Interviewer: What is the target, and where does the binder sit on it?

Designer: The target is the epsilon chain of chloroplast ATP synthase. The binder, a nanobody, sits on a patch of beta strands and an adjoining loop, where hydrophobic and charged side chains lie close together. Every structure and every change in binding here is computed by a predictive model, not measured.

Interviewer: The target sequence is: MKLNLYVLTPKRIIWDCEVKEIILSTNSGQIGVLPNHAPINTAVDMGPLRIRLLNDQWLTAVLWSGFARIVNNEIIILGNDAELGSDIDPEEAQQALEIAEANVSRAEGTKELVEAKVALRRARIRVEAVNWIPPSN

The starting nanobody is: QVQLQESGGGLVQAGGSLRLSCKASGITFSTFAFTWYRQAPGKERELVALIARAGATVTVDSVKGRFTISRDNVQNTVYLEMNNLKPEDTAVYYCNADSGPLGLDYWGQGTQVTVSS

Modelled complex:
């Protein structure tokens, strides 16, 4: 059994592939989607999208919030923006995290602190995406 | 030879309706997902709606509730039903066929939609 996964932004289709399962970040937590899952329409939170391919390898993408519709073994994700984990340099992601942590520490004033916290959250998500260790089973 | 031929565009007043068609030939229609894109003058092409191989659909927020994508696997045709049209919907509309794992990607020539205020 398989699912057809479509990941797109308003400008283009990012990814169109067959998969065995996904793990999707929603506002209420992470959900696993397997074949014949009940229909879902849900907001997608900023976070990783985990994808199990037909060969049981796992891939990661990062969704910068959006919407997902799952029905009839088709998963359509319309992201406000999306990034493939393979396009993220792990060393750059770690450096960006360290810079973002420092900027939160140094922020002077409410606006600067809010912007620093947003950057920190994005940097943490990118590091999580590149460092994730798939389930052994 | 693969062909996607869009039709049904034209001039319509704001609040009006149009139905775009995309007739496909030279492909195994049921194995393709279809997407409508649009491009207004001086702007980048943007996705409007997608219909997946088994019929699930999504539309972008700017046209949600006004546009409906559908497919007819017997007639090998994809439709975009456009209601409550606004001047900002003015664009050339393109049909795209995507085979996914097979890596095949086809485009029509486009049909002009013009919405007058």
């Amino acid at each position: 059994m398989k699912l057809n996964l479509y990941v797109l932004t308003p400008k283009r289709i990012i990814w169109d592939c067959e998969v065995k399962e996904i793990i999707l970040s929603t506002n209420s937590g992470q959900i696993g989607v397997l074949p014949n899952h009940a229909p879902i329409n849900t907001a997608v939170d900023m976070g990783p999208l985990r994808i199990r391919l037909l060969n049981d390898q796992w891939l990661t993408a990062v969704l910068w919030s959006g919407f997902a519709r799952i029905v009839n073994n088709e998963i359509i994700i319309l992201g406000n923006d999306a990034e493939l984990g393979s396009d993220i340099d792990p060393e750059e992601a770690q450096q960006a995290l360290e810079i973002a942590e420092a900027n939160v520490s140094r922020a002077e004033g409410t606006k600067e602190l809010v912007e620093a916290k947003v950057a920190l959250r994005r940097a943490r998500i990118r590091v999580e995406a590149v460092n994730w260790i798939p389930p052994s089973n | 030879q693969v062909q996607l031929q869009e039709s049904g565009g034209g001039l319509v007043q704001a609040g009006g309706s149009l139905r775009l068609s995309c007739k496909a030939s030279g492909i195994t229609f049921s194995t393709f997902a279809f997407t409508w894109y649009r491009q207004a003058p001086g702007k980048e092409r943007e996705l409007v709606a997608l219909i997946a191989r088994a019929g699930a659909t999504v539309t972008v927020d700017s046209v949600k509730g006004r546009f409906t994508i559908s497919r007819d696997n017997v007639q090998n045709t994809v439709y975009l039903e456009m209601n409550n049209l606004k001047p900002e919907d003015t664009a050339v509309y393109y049909c795209n066929a995507d085979s996914g794992p097979l890596g095949l990607d086809y485009w029509g020539q486009g049909t002009q939609v013009t919405v007058s205020s």

Numbering runs sequentially along each chain, not by an antibody scheme. Each variant is compared with the parent sequence, the best design up to that point. What does R53->F + A54->G do in CDR2?

Designer: It is predicted to weaken binding, so the parent sequence stays. Binder R53 forms a salt bridge with target D16 and hydrogen bonds with target Y6 and E74, while binder A54 lies against E74. The variant cannot be placed reliably, so its contacts are unknown, but phenylalanine has no charge to pair with D16.

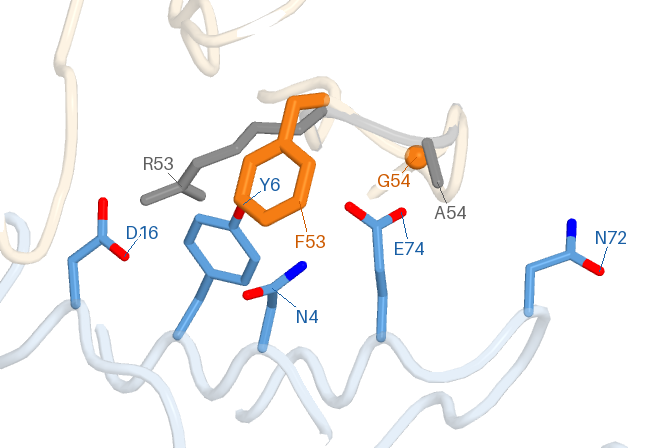
R53->F + A54->G is overlaid on the parent pose near target Y6, D16 and E74, with old side chains gray, new ones orange and target residues blue. Each close-up shows one of several predicted models, with close polar atoms joined by dashes; a bond that most other predictions lack is treated as absent in the text.

Interviewer: How about T35->G + G100->E, in CDR1 and CDR3?

Designer: Computed binding goes down, and neither mutation is kept. Binder T35 only grazes target I13, and the backbone of binder G100 hydrogen bonds to target D16. No dependable pose emerges, though a glutamate beside that aspartate would plausibly be repelled.

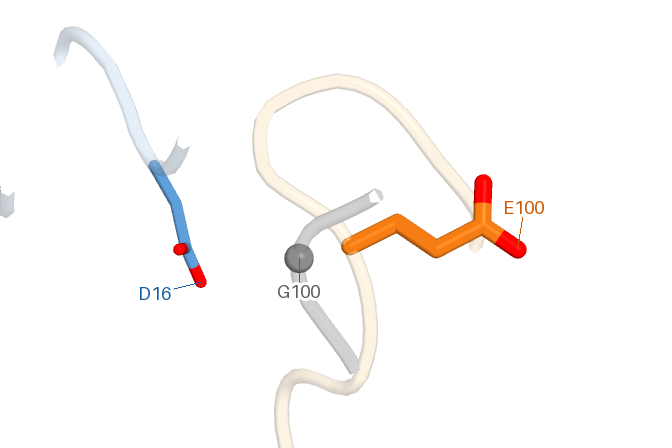
G100->E is overlaid on the parent pose beside target D16.

Interviewer: And R53->I + T57->Y in CDR2?

Designer: This pair is predicted to weaken binding and is dropped. Isoleucine cannot reproduce the arginine's salt bridge to target D16 or its side-chain hydrogen bond to Y6. Binder T57 bonds to target R69 through its backbone, but the variant's placement is too uncertain to say whether tyrosine preserves that.

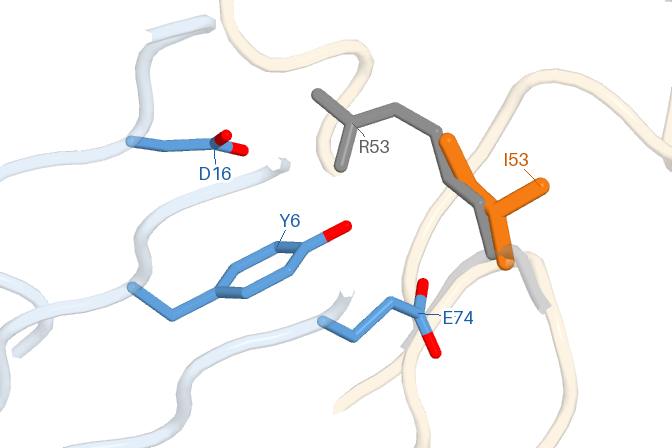
R53->I is overlaid on the parent pose near target Y6, D16 and E74.

Interviewer: What happens with L50->I + N96->S, in CDR2 and CDR3?

Designer: Predicted binding falls, leaving the parent sequence unchanged. Binder L50 nestles against the hydrophobic target residues L8, I13 and I76, whereas binder N96 hardly reaches I13. Isoleucine branches closer to the backbone and may fit that patch less well, although there is no trustworthy pose to confirm it.

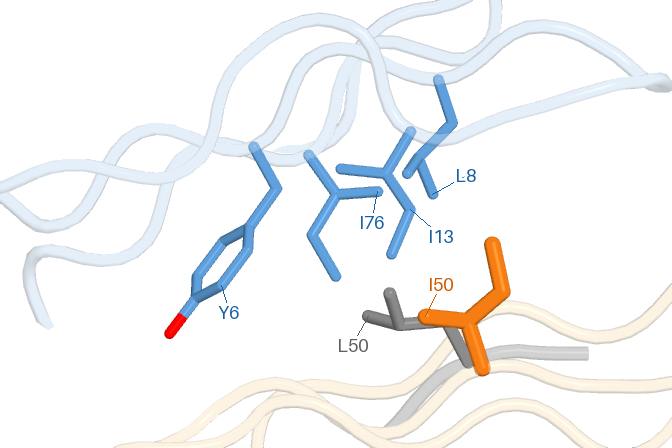
L50->I is shown with target Y6, L8, I13 and I76.

Interviewer: What about A54->H + D98->N, in the same two loops?

Designer: Computed binding goes down, so both are set aside. Binder D98 sits close to target D16, and asparagine ought to ease that repulsion. Histidine may be too bulky where binder A54 meets target E74, but the modelled complex is unreliable and the two effects cannot be separated.

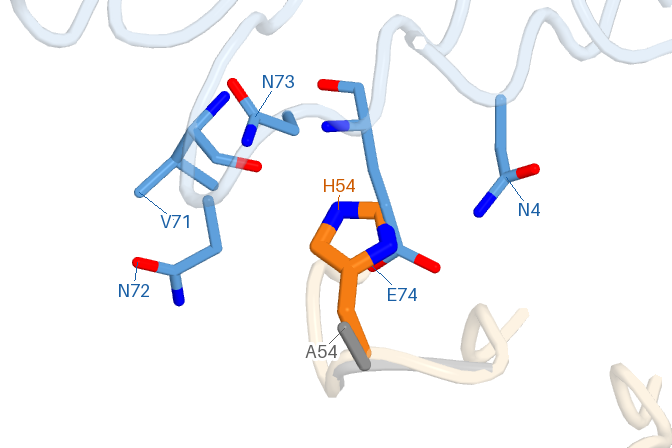
A54->H is overlaid on the parent pose near target V71, N72, N73 and E74.

Interviewer: How does A54->G + S99->N fare?

Designer: It is predicted to strengthen binding greatly and becomes the parent sequence. Binder G54 gives up the alanine's packing against target E74 but retains the backbone hydrogen bond. In CDR3, N99 only brushes target D16, as serine does. Elsewhere, binder L47 trades packing against target P10 for R12, and binder P101 gains contact with D16.

These small shifts do not explain so large a gain. Glycine may let CDR2 turn more comfortably, but neither mutation is tested alone. A54->G also appears in the losing variant with R53->F, so a poor pair need not rule out both its members.

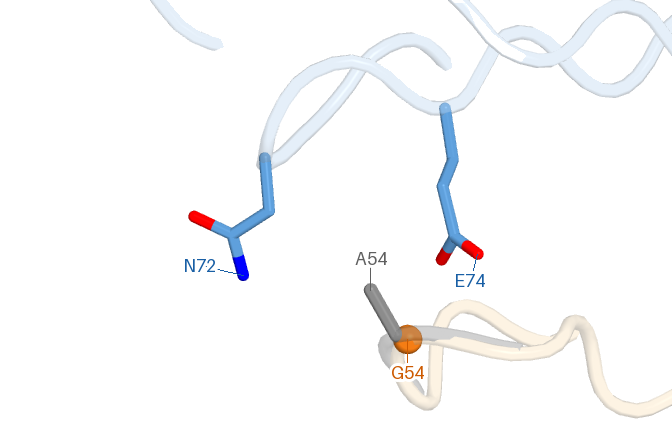
A54->G is shown with target N72 and E74.

Interviewer: What comes of G54->S + P101->V, in CDR2 and CDR3?

Designer: Computed binding drops sharply, and the parent sequence stands. Binder G54 hydrogen bonds to target E74, and binder P101 rests against target D16 and E18. The variant has no reliable placement. Glycine permits unusual backbone angles and proline restricts them, so replacing them could reshape both loops.

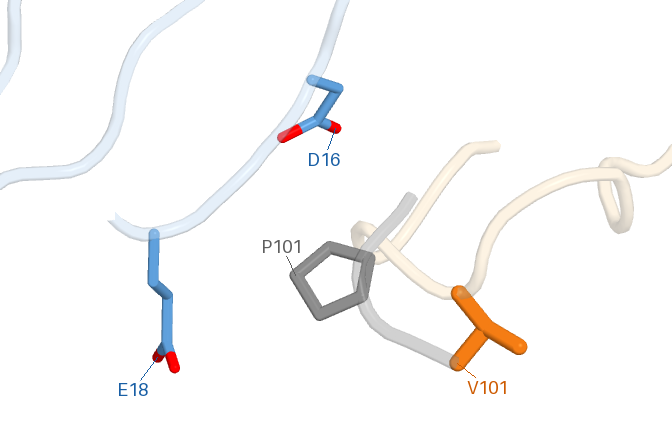
P101->V is shown with target D16 and E18.

Interviewer: And G55->N + N99->K?

Designer: That is predicted to weaken binding and is not carried forward. In CDR2, the backbone of G55 hydrogen bonds to target E74, but N55 scarcely meets it. Binder K99 remains at the fringe of target D16, forming no salt bridge despite its opposite charge. The lost hydrogen bond is a plausible cause.

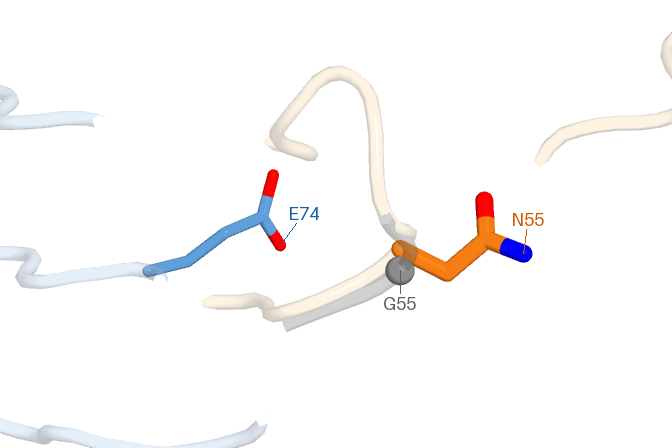
G55->N is shown beside target E74.

Interviewer: What does A33->M + D98->H do, in CDR1 and CDR3?

Designer: Computed binding goes up, and both mutations join the parent sequence. Binder A33 reaches only target Y6, whereas the long, flexible methionine spreads across Y6, L8, I13 and D16. Binder H98 keeps the aspartate's contacts with target I13 and D16 without setting two negative charges together. Fuller packing and less repulsion may both contribute. Nearby contacts also shift, with binder framework residue Y37 losing its hold on target R12 and I13.

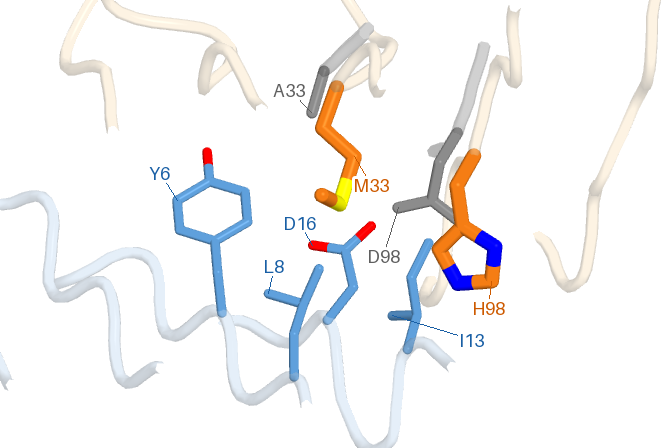
A33->M + D98->H is shown with target Y6, L8, I13 and D16.

Interviewer: How about A56->L + V58->A in CDR2?

Designer: This variant is predicted to strengthen binding and takes over as the parent sequence. Binder A56 contacts only target E74, while leucine keeps that backbone hydrogen bond and extends its packing to R69, V71 and I76. The smaller binder A58 touches target I76 and L78 in place of R69 and I76, and binder T57 regains a backbone hydrogen bond to R69. Leucine's wider coverage is a likely contributor, though the pair shares the credit.

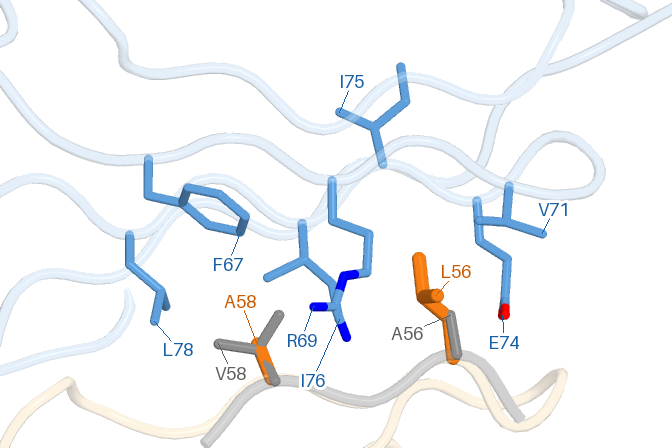
A56->L + V58->A is shown with target R69, V71, E74, I76 and L78.

Interviewer: What happens with A58->D + G100->R?

Designer: Predicted binding falls steeply, and the pair is discarded. Binder D58 adds contact with target R69, and binder R100 adds packing against target W15 and D16, yet neither forms a salt bridge. The aspartate also lies against hydrophobic target I76 and L78, where shielding a charge from water may cost more than the extra contacts repay.

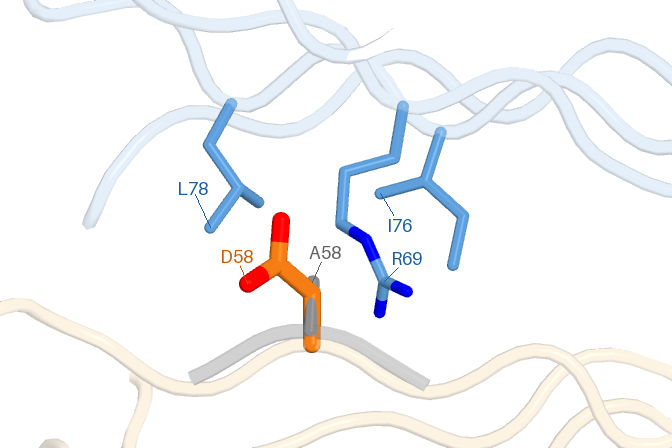
A58->D is shown with target R69, I76 and L78.

Interviewer: And L50->F + G54->R in CDR2?

Designer: Computed binding goes down a long way, so the parent sequence holds. Binder F50 adds target Y6 to the leucine's contacts with L8 and I76. Binder R54 gains a salt bridge with target E74 and a hydrogen bond to the backbone of N72. However, the glycine's backbone bond to E74 disappears, binder R53 loses its backbone bonds to Y6 and E74, and binder M33 leaves L8. The larger side chains seem to push the loop out of position.

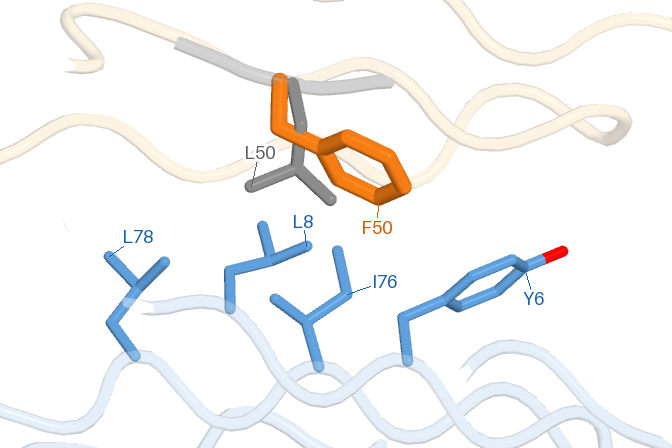
L50->F is shown with target Y6, L8, I76 and L78.

Interviewer: What about G55->S + L56->K in that loop?

Designer: It is predicted to weaken binding severely and is not kept. In the parent, both binder residues hydrogen bond to target E74 through their backbones, and L56 also covers target R69, V71 and I76. The variant's pose is uncertain. Serine might disturb the turn, and lysine would bring a positive charge toward R69 and its hydrophobic neighbours.

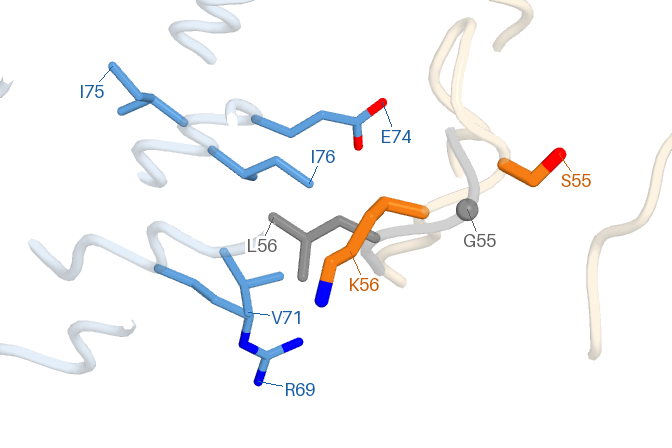
G55->S + L56->K is shown with target R69, V71, E74 and I76.

Interviewer: How does R53->F + P101->I turn out?

Designer: Computed binding drops heavily, and both are rejected. Binder R53 and P101 each meet target D16 in the parent, by a salt bridge and by packing, respectively. No credible pose shows what replaces them. Every variant lacking R53 fares worse, which suggests that it matters, although each carries a second mutation.

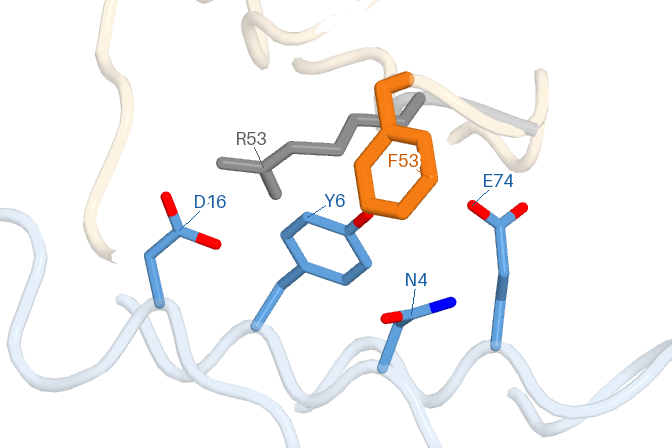
R53->F is overlaid on the parent pose near target N4, Y6, D16 and E74.

Interviewer: And A58->S + P101->T?

Designer: Predicted binding is essentially unchanged, so the parent sequence stays. Binder S58 keeps target I76 but loses L78, and binder T101 only skims target D16, which proline packs against. Those contacts appear dispensable, and proline itself is apparently not required. That shifts suspicion toward G54->S and R53->F in the other variants that change position 101.

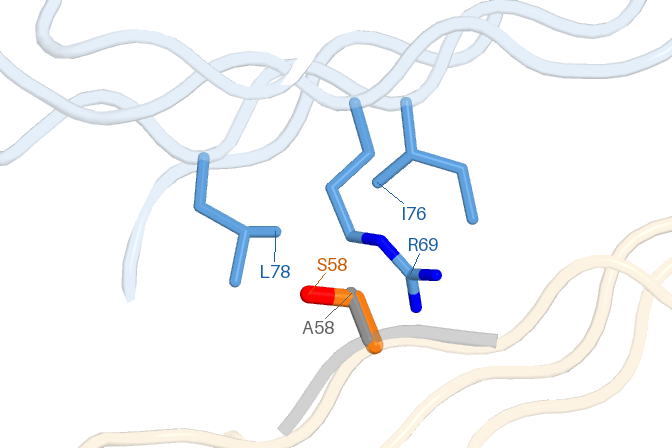
A58->S is shown with target R69, I76 and L78.

Interviewer: Which design comes out best overall?

Designer: The one carrying A33->M + A54->G + A56->L + V58->A + D98->H + S99->N. It is predicted to bind far more strongly than the starting nanobody, and its interface is modelled with confidence.

Its sequence is: QVQLQESGGGLVQAGGSLRLSCKASGITFSTFMFTWYRQAPGKERELVALIARGGLTATVDSVKGRFTISRDNVQNTVYLEMNNLKPEDTAVYYCNAHNGPLGLDYWGQGTQVTVSS

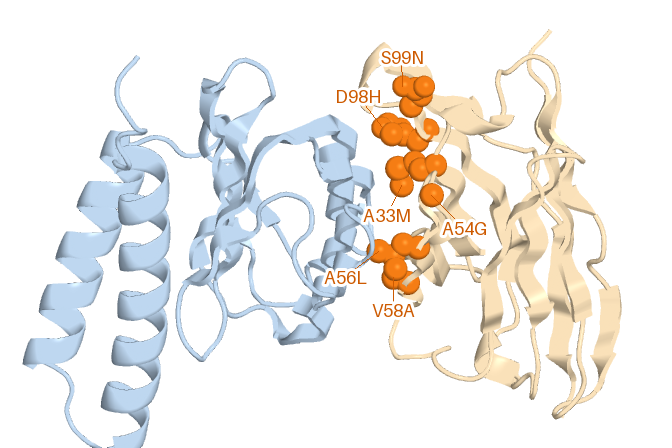
The whole final complex is shown with the target pale blue, the binder pale orange and the side chains that differ from the start as orange spheres.

Interviewer: What does this target want from a binder?

Designer: The predictions favor a CDR2 whose backbone, from positions 53 to 56, hydrogen bonds to target E74, with glycines at 54 and 55 and an arginine at 53 reaching target Y6 and D16. Around it, they favor nonaromatic hydrophobic side chains: binder M33 over target Y6, L8 and I13, binder L50 over L8 and I76, and binder L56 over V71 and I76. A small, uncharged residue suits binder position 58, and histidine at 98 avoids a like charge beside target D16. In the framework, binder E44 pairs with target K11 and binder L47 meets target L8 and P10, though no variant tests them.

The predictions argue against acidic residues facing target D16 or the I76 and L78 patch, added bulk at binder positions 54 and 55, and replacing binder L50 or R53. Because the mutations come in pairs, these preferences remain inferences. Extra contacts appear to help when they suit the local chemistry and leave the backbone hydrogen bonds of CDR2 intact.